The target is a HAD family hydrolase from Lactococcus, a member of the haloacid dehalogenase superfamily of enzymes. The site considered here is a stretch of helices and adjoining loops, where hydrophobic side chains lie among charged ones.

Target sequence: MKEIKNIIFDWDNTLFPFKKYWETAHRKVFLDLIDFQDEFSIDDFMAKYREVDEQLWPLVHEGKMTIEQLREERVRQVLDYYAIHYKENFVRLFFDIFLTALLEEIEVDQNLLSKMQELSQKYNIAILSNGESGEQREKIKRFGFEKMFPVYISAETGLTKPDQAAFHNILEKEGFDPEATLMVGDLLEHDILPAQKLGLATAYIGHDDKGTADKTYESIEDFLEDFLK

The starting design is a helical minibinder of 81 residues: GIEELKKKRDAYEKYIEGMSIPELEELLKETKEELRKLKNKVAEKGNSYDDDELFEKIINVYIFKFVIKEKIKEKKKEEAQ

The predicted pose of the binder on its target:
Amino acid sequence: MKEIKNIIFDWDNTLFPFKKYWETAHRKVFLDLIDFQDEFSIDDFMAKYREVDEQLWPLVHEGKMTIEQLREERVRQVLDYYAIHYKENFVRLFFDIFLTALLEEIEVDQNLLSKMQELSQKYNIAILSNGESGEQREKIKRFGFEKMFPVYISAETGLTKPDQAAFHNILEKEGFDPEATLMVGDLLEHDILPAQKLGLATAYIGHDDKGTADKTYESIEDFLEDFLK
Amino acid sequence: GIEELKKKRDAYEKYIEGMSIPELEELLKETKEELRKLKNKVAEKGNSYDDDELFEKIINVYIFKFVIKEKIKEKKKEEAQ
Repeated sequence: MKEIKNIIFDWDNTLFPFKKYWETAHRKVFLDLIDFQDEFSIDDFMAKYREVDEQLWPLVHEGKMTIEQLREERVRQVLDYYAIHYKENFVRLFFDIFLTALLEEIEVDQNLLSKMQELSQKYNIAILSNGESGEQREKIKRFGFEKMFPVYISAETGLTKPDQAAFHNILEKEGFDPEATLMVGDLLEHDILPAQKLGLATAYIGHDDKGTADKTYESIEDFLEDFLK
Repeated sequence: GIEELKKKRDAYEKYIEGMSIPELEELLKETKEELRKLKNKVAEKGNSYDDDELFEKIINVYIFKFVIKEKIKEKKKEEAQ
């Protein structure tokens, strides 16, 4: 491994625990807006919702459905499954209601923030995120990361992971030498493989990368423990 | 639509901007009660969201609830500093 001087972090499910907030905010909104009346449980409802979400994501990856269409369709399908009558306007507004609830629940992780500040004394740090500008900027702000590091968001740059141009852009703008730069992310196809093709070192956040990344950590905390030694 | 929801959220934030924490907590209690009453009207219609006027009222009250909760959180954070 070459001497690392720069670290690029993915945002969602790497620094920011999006999966946790996704789950809790959806449960909250569904419990608040739907009267379950003992006909079905929130656990069963959420299990079906997650199943539908998982079935729809391949269509987005294949370009057969937009993310916006997925966000509406998964709500429509779970409501249809439980025979809950609705108007299309409910489905169209649901994501904004969910996002409002998600953002309200965000709390700063003081331990993570402190360790990232410590890490920045040793490494040049930047963040590379796929997503919508307003959504990602608000998550970053509420999680306490506003103005801490340069942040590159695909909707702002027009460059989306796994396209190598997204990585080239951040490397050029920050003056990061690829041979001295580490990419940290939770998605092999979007974060790890493209970074490797450009000669970056890689660290995967997840359970099993099957030897794909140079290093693998189960959590961002485990990564930080290693890199702050 | 979405732009109208954003405008309502901004208007709500301005409306409560000067309220104290006790005032906001009372307003939150009233807002939760209003939401409960609106949901009971849905239950009376067989748990259906096909009444556009009722649905819009529910969403507006629900967004207002979050705006109030967010403001309380902000003011408590300011007092801790």

All structures and outcomes here come from computational prediction, not measurement. Each mutant carries one or more replacements in the binder and is compared with the parent, the best design up to that point.

## Ala43 to Lys

What does Ala43 to Lys do in helix 2?

Result: Predicted binding is about the same, so the parent stays. Alanine only grazes the target's Asp35 and Gln37, while lysine lies against Asp35 and forms a salt bridge. The cost of stripping water from both charges may offset their attraction.

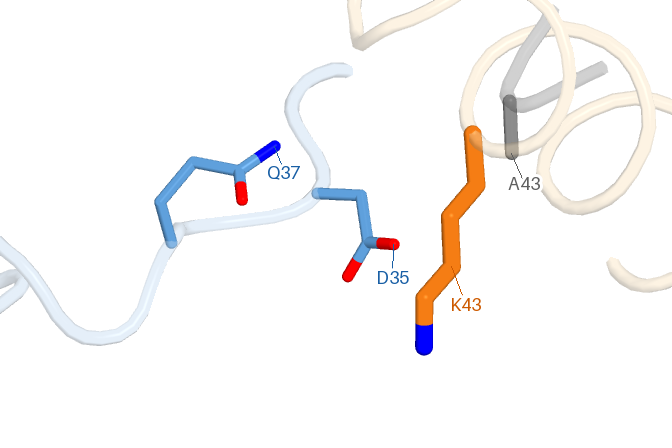
Ala43 to Lys, with the old side chain in gray, the new one in orange and target residues Asp35 and Gln37 in blue. The close-ups each come from a single predicted structure, whose polar contacts are dashed; the description keeps to bonds found in a majority of the models.

## Phe55 to Tyr

Does adding a hydroxyl in helix 3, with Phe55 to Tyr, matter?

Result: The mutant is predicted to bind about as well as the parent and is not kept. The ring stays against the target's Phe90 but loses its packing with Asn89, which appears dispensable.

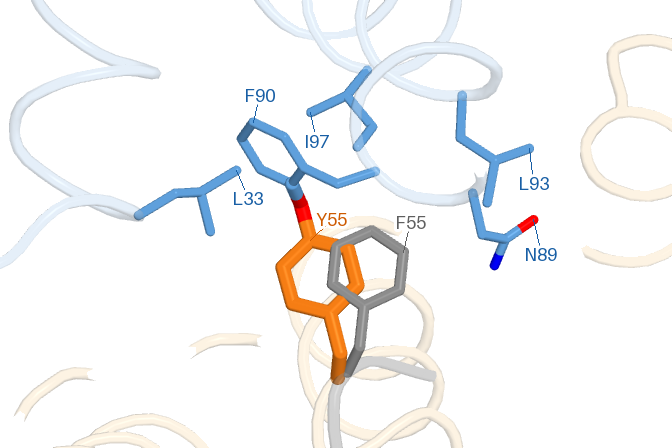
Phe55 to Tyr near target residues Asn89 and Phe90.

## Lys65 to Tyr

How does Lys65 to Tyr fare in helix 3?

Result: Little changes in predicted binding, and lysine stays. It forms a salt bridge with the target's Asp32 but also sits near the positive Lys28, which tyrosine merely brushes. Losing an attraction and a repulsion together may even out.

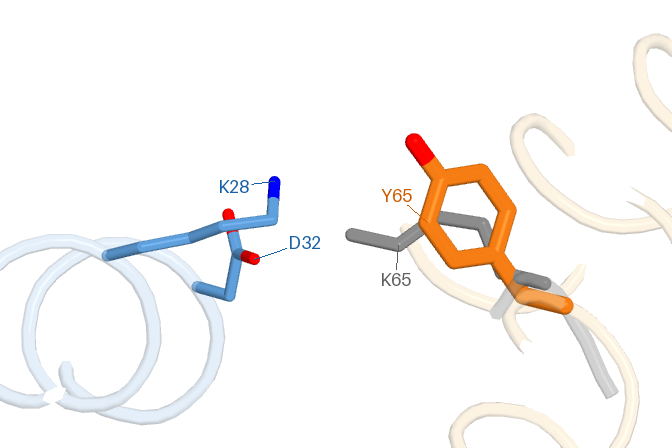
Lys65 to Tyr beside target residues Lys28 and Asp32.

## Asp50 to Leu and Tyr62 to Asp

What follows from Asp50 to Leu in the loop between helices 2 and 3, plus Tyr62 to Asp in helix 3?

Result: This pair is predicted to bind worse and is dropped. In the parent, Asp50 rests against the target's His85 and Lys87, and Tyr62 against its Val29, Asp32, Leu33 and Ile97. The mutant cannot be placed reliably. A carboxylate plausibly suits that greasy, partly acidic patch poorly, though either replacement could be responsible.

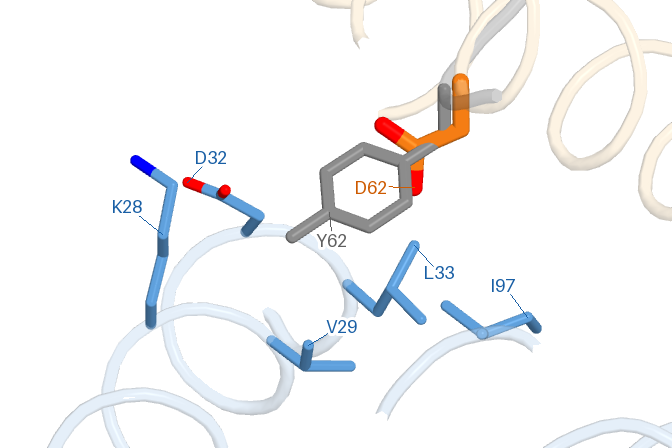
Tyr62 to Asp, laid onto the parent's pose, with target residues Val29, Asp32, Leu33 and Ile97.

## Tyr62 to Ile

What about Tyr62 to Ile on its own?

Result: The mutant is predicted to bind far better and becomes the parent. Isoleucine keeps contact with the target's Asp32 and Leu33, giving up tyrosine's hydrogen bond to Asp32 and its packing against Val29 and Ile97. Elsewhere, binder Leu35 meets target Asp32 and binder Ile59 meets target Leu93, although some hydrogen bonds to the target's backbone go. A compact hydrophobic side chain may let the helices settle more comfortably.

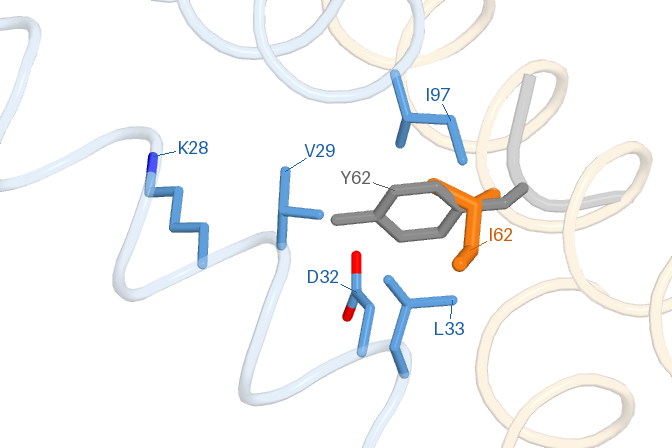
Tyr62 to Ile among target residues Val29, Asp32, Leu33 and Ile97.

## Leu5 to Val and Asp52 to Tyr

How do Leu5 to Val in helix 1 and Asp52 to Tyr in helix 3 work together?

Result: Predicted binding is worse, and neither is kept. Valine still touches the target's Asp96, as leucine does. Tyrosine trades a salt bridge to the target's Lys87 for a glancing contact with Asn89. The lost bridge may matter, but the two effects cannot be separated.

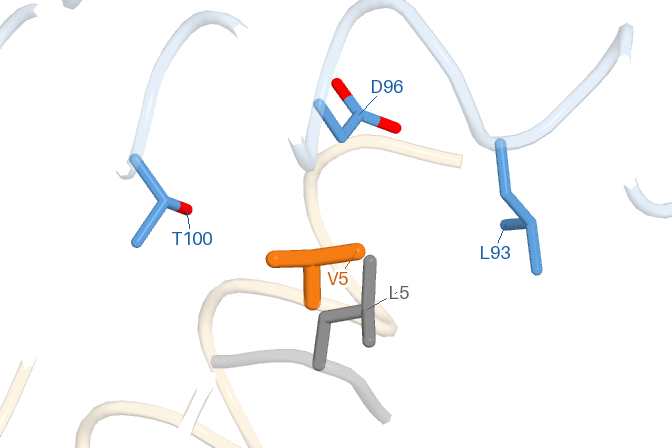
Leu5 to Val near target residues Leu93, Asp96 and Thr100.

## Asp50 to Glu and Ile62 to Lys

What happens with Asp50 to Glu in the loop and Ile62 to Lys in helix 3?

Result: The mutant is predicted to bind far worse, so the parent stands. Asp50 had contacted the target's Lys87, and Ile62 its Asp32 and Leu33; now no dependable binding arrangement emerges. A charge against hydrophobic Leu33 is a likely difficulty, though the loop replacement may contribute.

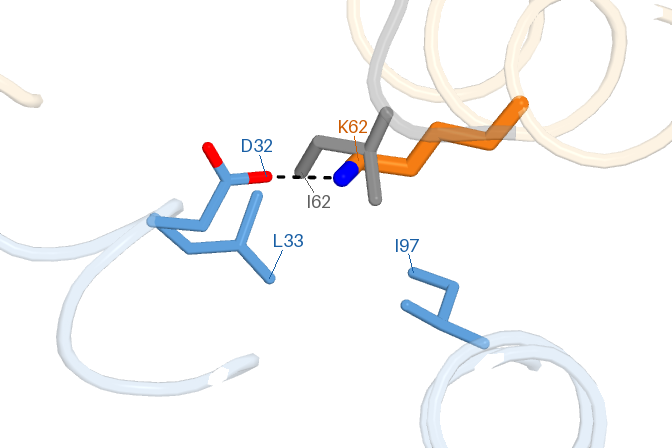
Ile62 to Lys with target residues Asp32, Leu33 and Ile97.

## Ile59 to Ala

What does shortening a helix 3 side chain, Ile59 to Ala, do?

Result: Far better binding is predicted, making this the new parent. Isoleucine touches the target's Leu93 and Ile97, alanine only Ile97. Binder Lys39 regains a hydrogen bond to the backbone of target Asp32, and binder Phe55 reaches target Leu33. Binder Asp52 swaps its salt bridge for contact with target Asn89. Less bulk here probably lets neighboring residues fit better.

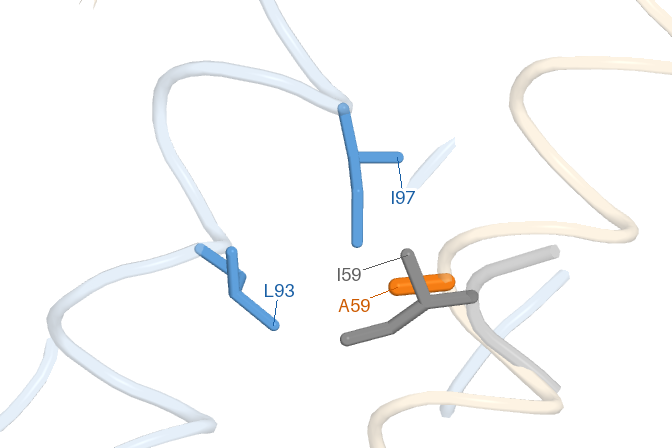
Ile59 to Ala opposite target residues Leu93 and Ile97.

## Tyr49 to Leu and Lys69 to Gln

How does the binder respond to Tyr49 to Leu in the loop with Lys69 to Gln in helix 3?

Result: It is predicted to bind far worse, and both are discarded. Leucine adds contact with the target's Leu79 and Ile84 but loses hydrogen bonds to the backbone of Leu33 and Lys87. Glutamine keeps lysine's contact with target Glu104 and removes a positive charge near target Lys28. The contacts point toward the loop, but this pair alone cannot settle the cause.

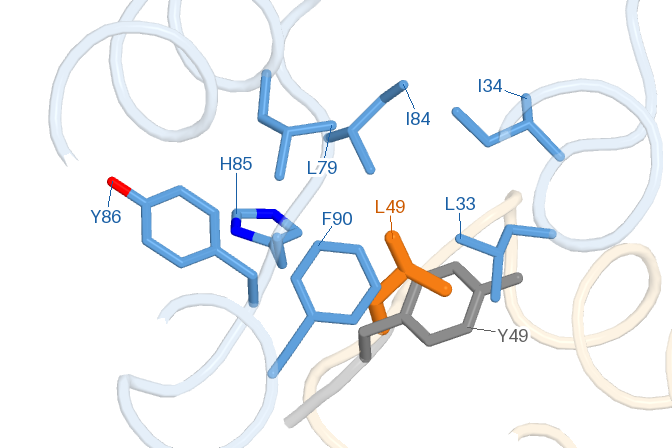
Tyr49 to Leu among target residues Leu33, Leu79, Ile84 and Phe90.

## Leu35 to Ile and Ile62 to Asn

What comes of Leu35 to Ile in helix 2 alongside Ile62 to Asn in helix 3?

Result: The prediction is for far worse binding, leaving the parent in place. Binder residue 35 now scarcely reaches the target's Asp32, and residue 62 goes from resting against the target's Asp32, Leu33 and Ile97 to skimming them. Looser packing at either position could explain the loss.

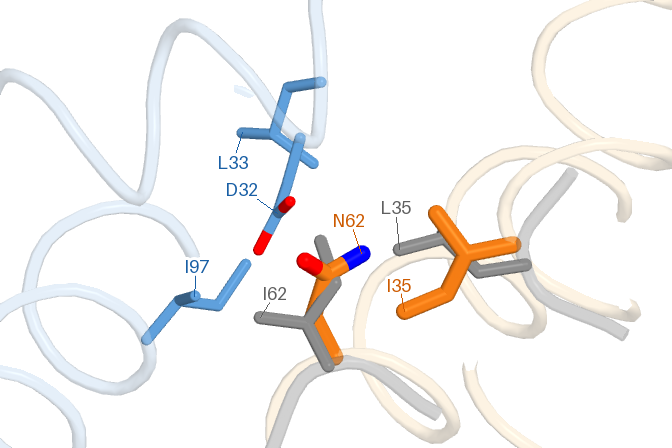
Ile62 to Asn and Leu35 to Ile near target residues Asp32, Leu33 and Ile97.

## Tyr49 to Leu

What does Tyr49 to Leu do alone?

Result: This mutant is predicted to bind worse and is set aside. Leucine again reaches the target's Leu79 and Ile84 while losing the hydrogen bonds to Leu33 and Lys87. An aromatic ring may hold the loop in a better position. The drop is smaller than with Lys69 to Gln included, suggesting that glutamine carries its own cost in that pair.

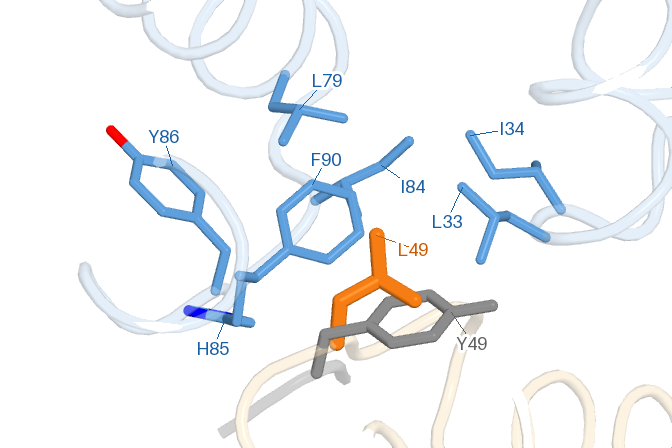
Tyr49 to Leu with target residues Leu79, Ile84, His85 and Tyr86.

## Tyr49 to Phe and Ile58 to Leu

How about Tyr49 to Phe in the loop with Ile58 to Leu in helix 3?

Result: The pair is predicted to bind better, and both pass into the new parent. Phenylalanine loses tyrosine's hydrogen bond to the target's Leu33, but keeps the backbone pairing with His85 and Lys87 and the contacts with Tyr86 and Phe90. It also nestles against Leu33, Ile34 and Ile84. At binder position 58, leucine presses against target Leu33, which isoleucine hardly reaches. Fuller hydrophobic packing from either or both is the likely reason.

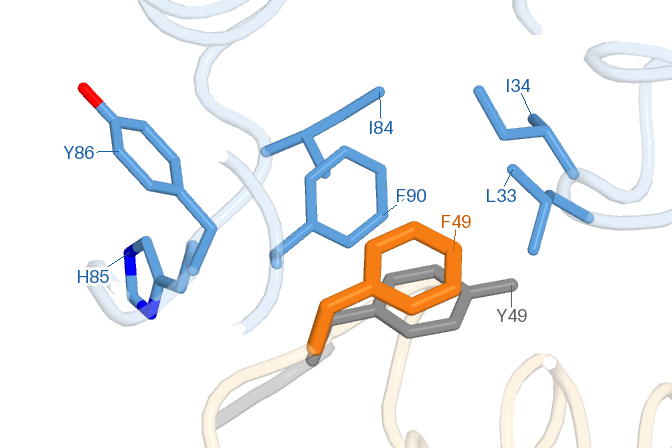
Tyr49 to Phe among target residues Leu33, Ile34, Ile84, Tyr86 and Phe90.

## Phe49 to Trp and Ala59 to Trp

What is the effect of Phe49 to Trp in the loop and Ala59 to Trp in helix 3?

Result: Predicted binding is far worse, so neither carries forward. Trp49 keeps the backbone pairing but loses the target's Ile34 and Ile84. Trp59 touches the target's Leu93 and Asp96 as well as Ile97, while binder residues 52, 55 and 56 lose contacts with target Asn89. Bulk at 59 may prop the helix away, consistent with alanine's advantage over isoleucine, but neither tryptophan is tested alone.

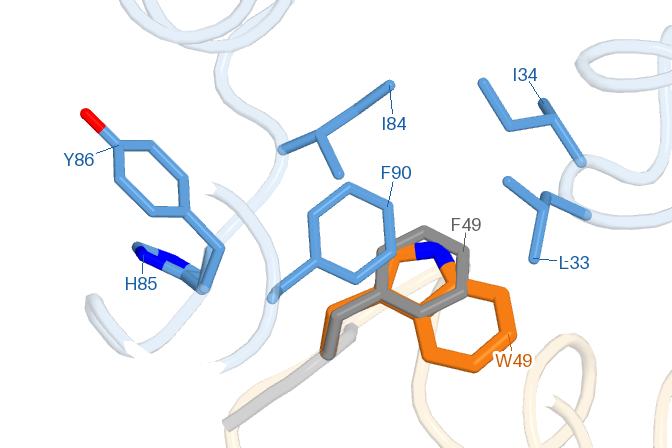
Phe49 to Trp beside target residues Ile34, Ile84, Tyr86 and Phe90.

## Leu35 to Gln

Does Leu35 to Gln in helix 2 make a difference?

Result: Parent and mutant are predicted to bind similarly, and leucine stays. Glutamine keeps the contact with the target's Asp32 and adds a hydrogen bond, which may simply replace one made with water.

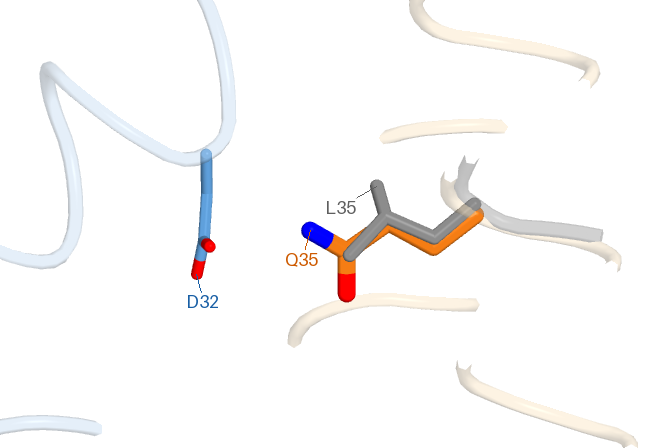
Leu35 to Gln next to target residue Asp32.

## Phe55 to Met

How does Phe55 to Met fare in helix 3?

Result: Predicted binding is essentially unchanged, and the parent is retained. Phenylalanine contacts the target's Asn89, Phe90, Leu93 and Ile97, methionine only Phe90. Since tyrosine also keeps Phe90, that contact may be enough.

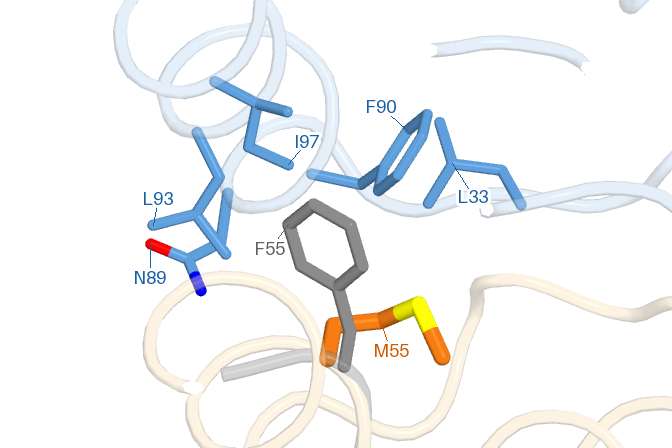
Phe55 to Met near target residues Asn89, Phe90, Leu93 and Ile97.

## What this target wants

The best design combines Tyr49 to Phe, Ile58 to Leu, Ile59 to Ala and Tyr62 to Ile, and is predicted to bind far better than the start.

Its sequence: GIEELKKKRDAYEKYIEGMSIPELEELLKETKEELRKLKNKVAEKGNSFDDDELFEKLANVIIFKFVIKEKIKEKKKEEAQ

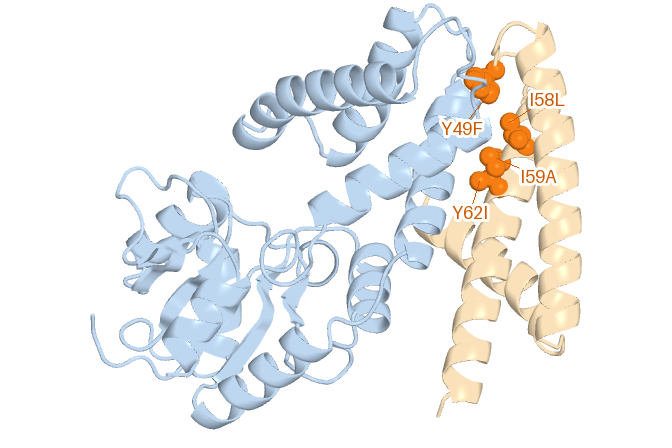
The final complex, with the target in pale blue, the binder in pale orange and side chains that differ from the start as orange spheres.

The predictions favor modestly sized hydrophobic side chains where helix 3 crosses the target's Leu33 and Ile97: alanine at binder position 59 and isoleucine at 62. In the loop, they favor an aromatic ring at 49, with its backbone paired to the target's His85 and Lys87. Phenylalanine there, together with leucine at 58, does best.

Farther along helix 3, Phe66 lies against the target's Thr100 and Ala101, while Lys65, Glu70 and Lys73 form salt bridges with the target's Asp32, Arg142 and Glu104, respectively. Of these binder residues, only Lys65 is tested. Like positions 35, 43 and 55, it tolerates the replacement tried, and extra polar contacts at 35 or 43 bring no clear predicted gain.

The predictions argue against leucine at 49, bulk at 59 and tyrosine at 62. Charged or small polar residues at 62 also look best avoided, though that evidence comes only from paired replacements.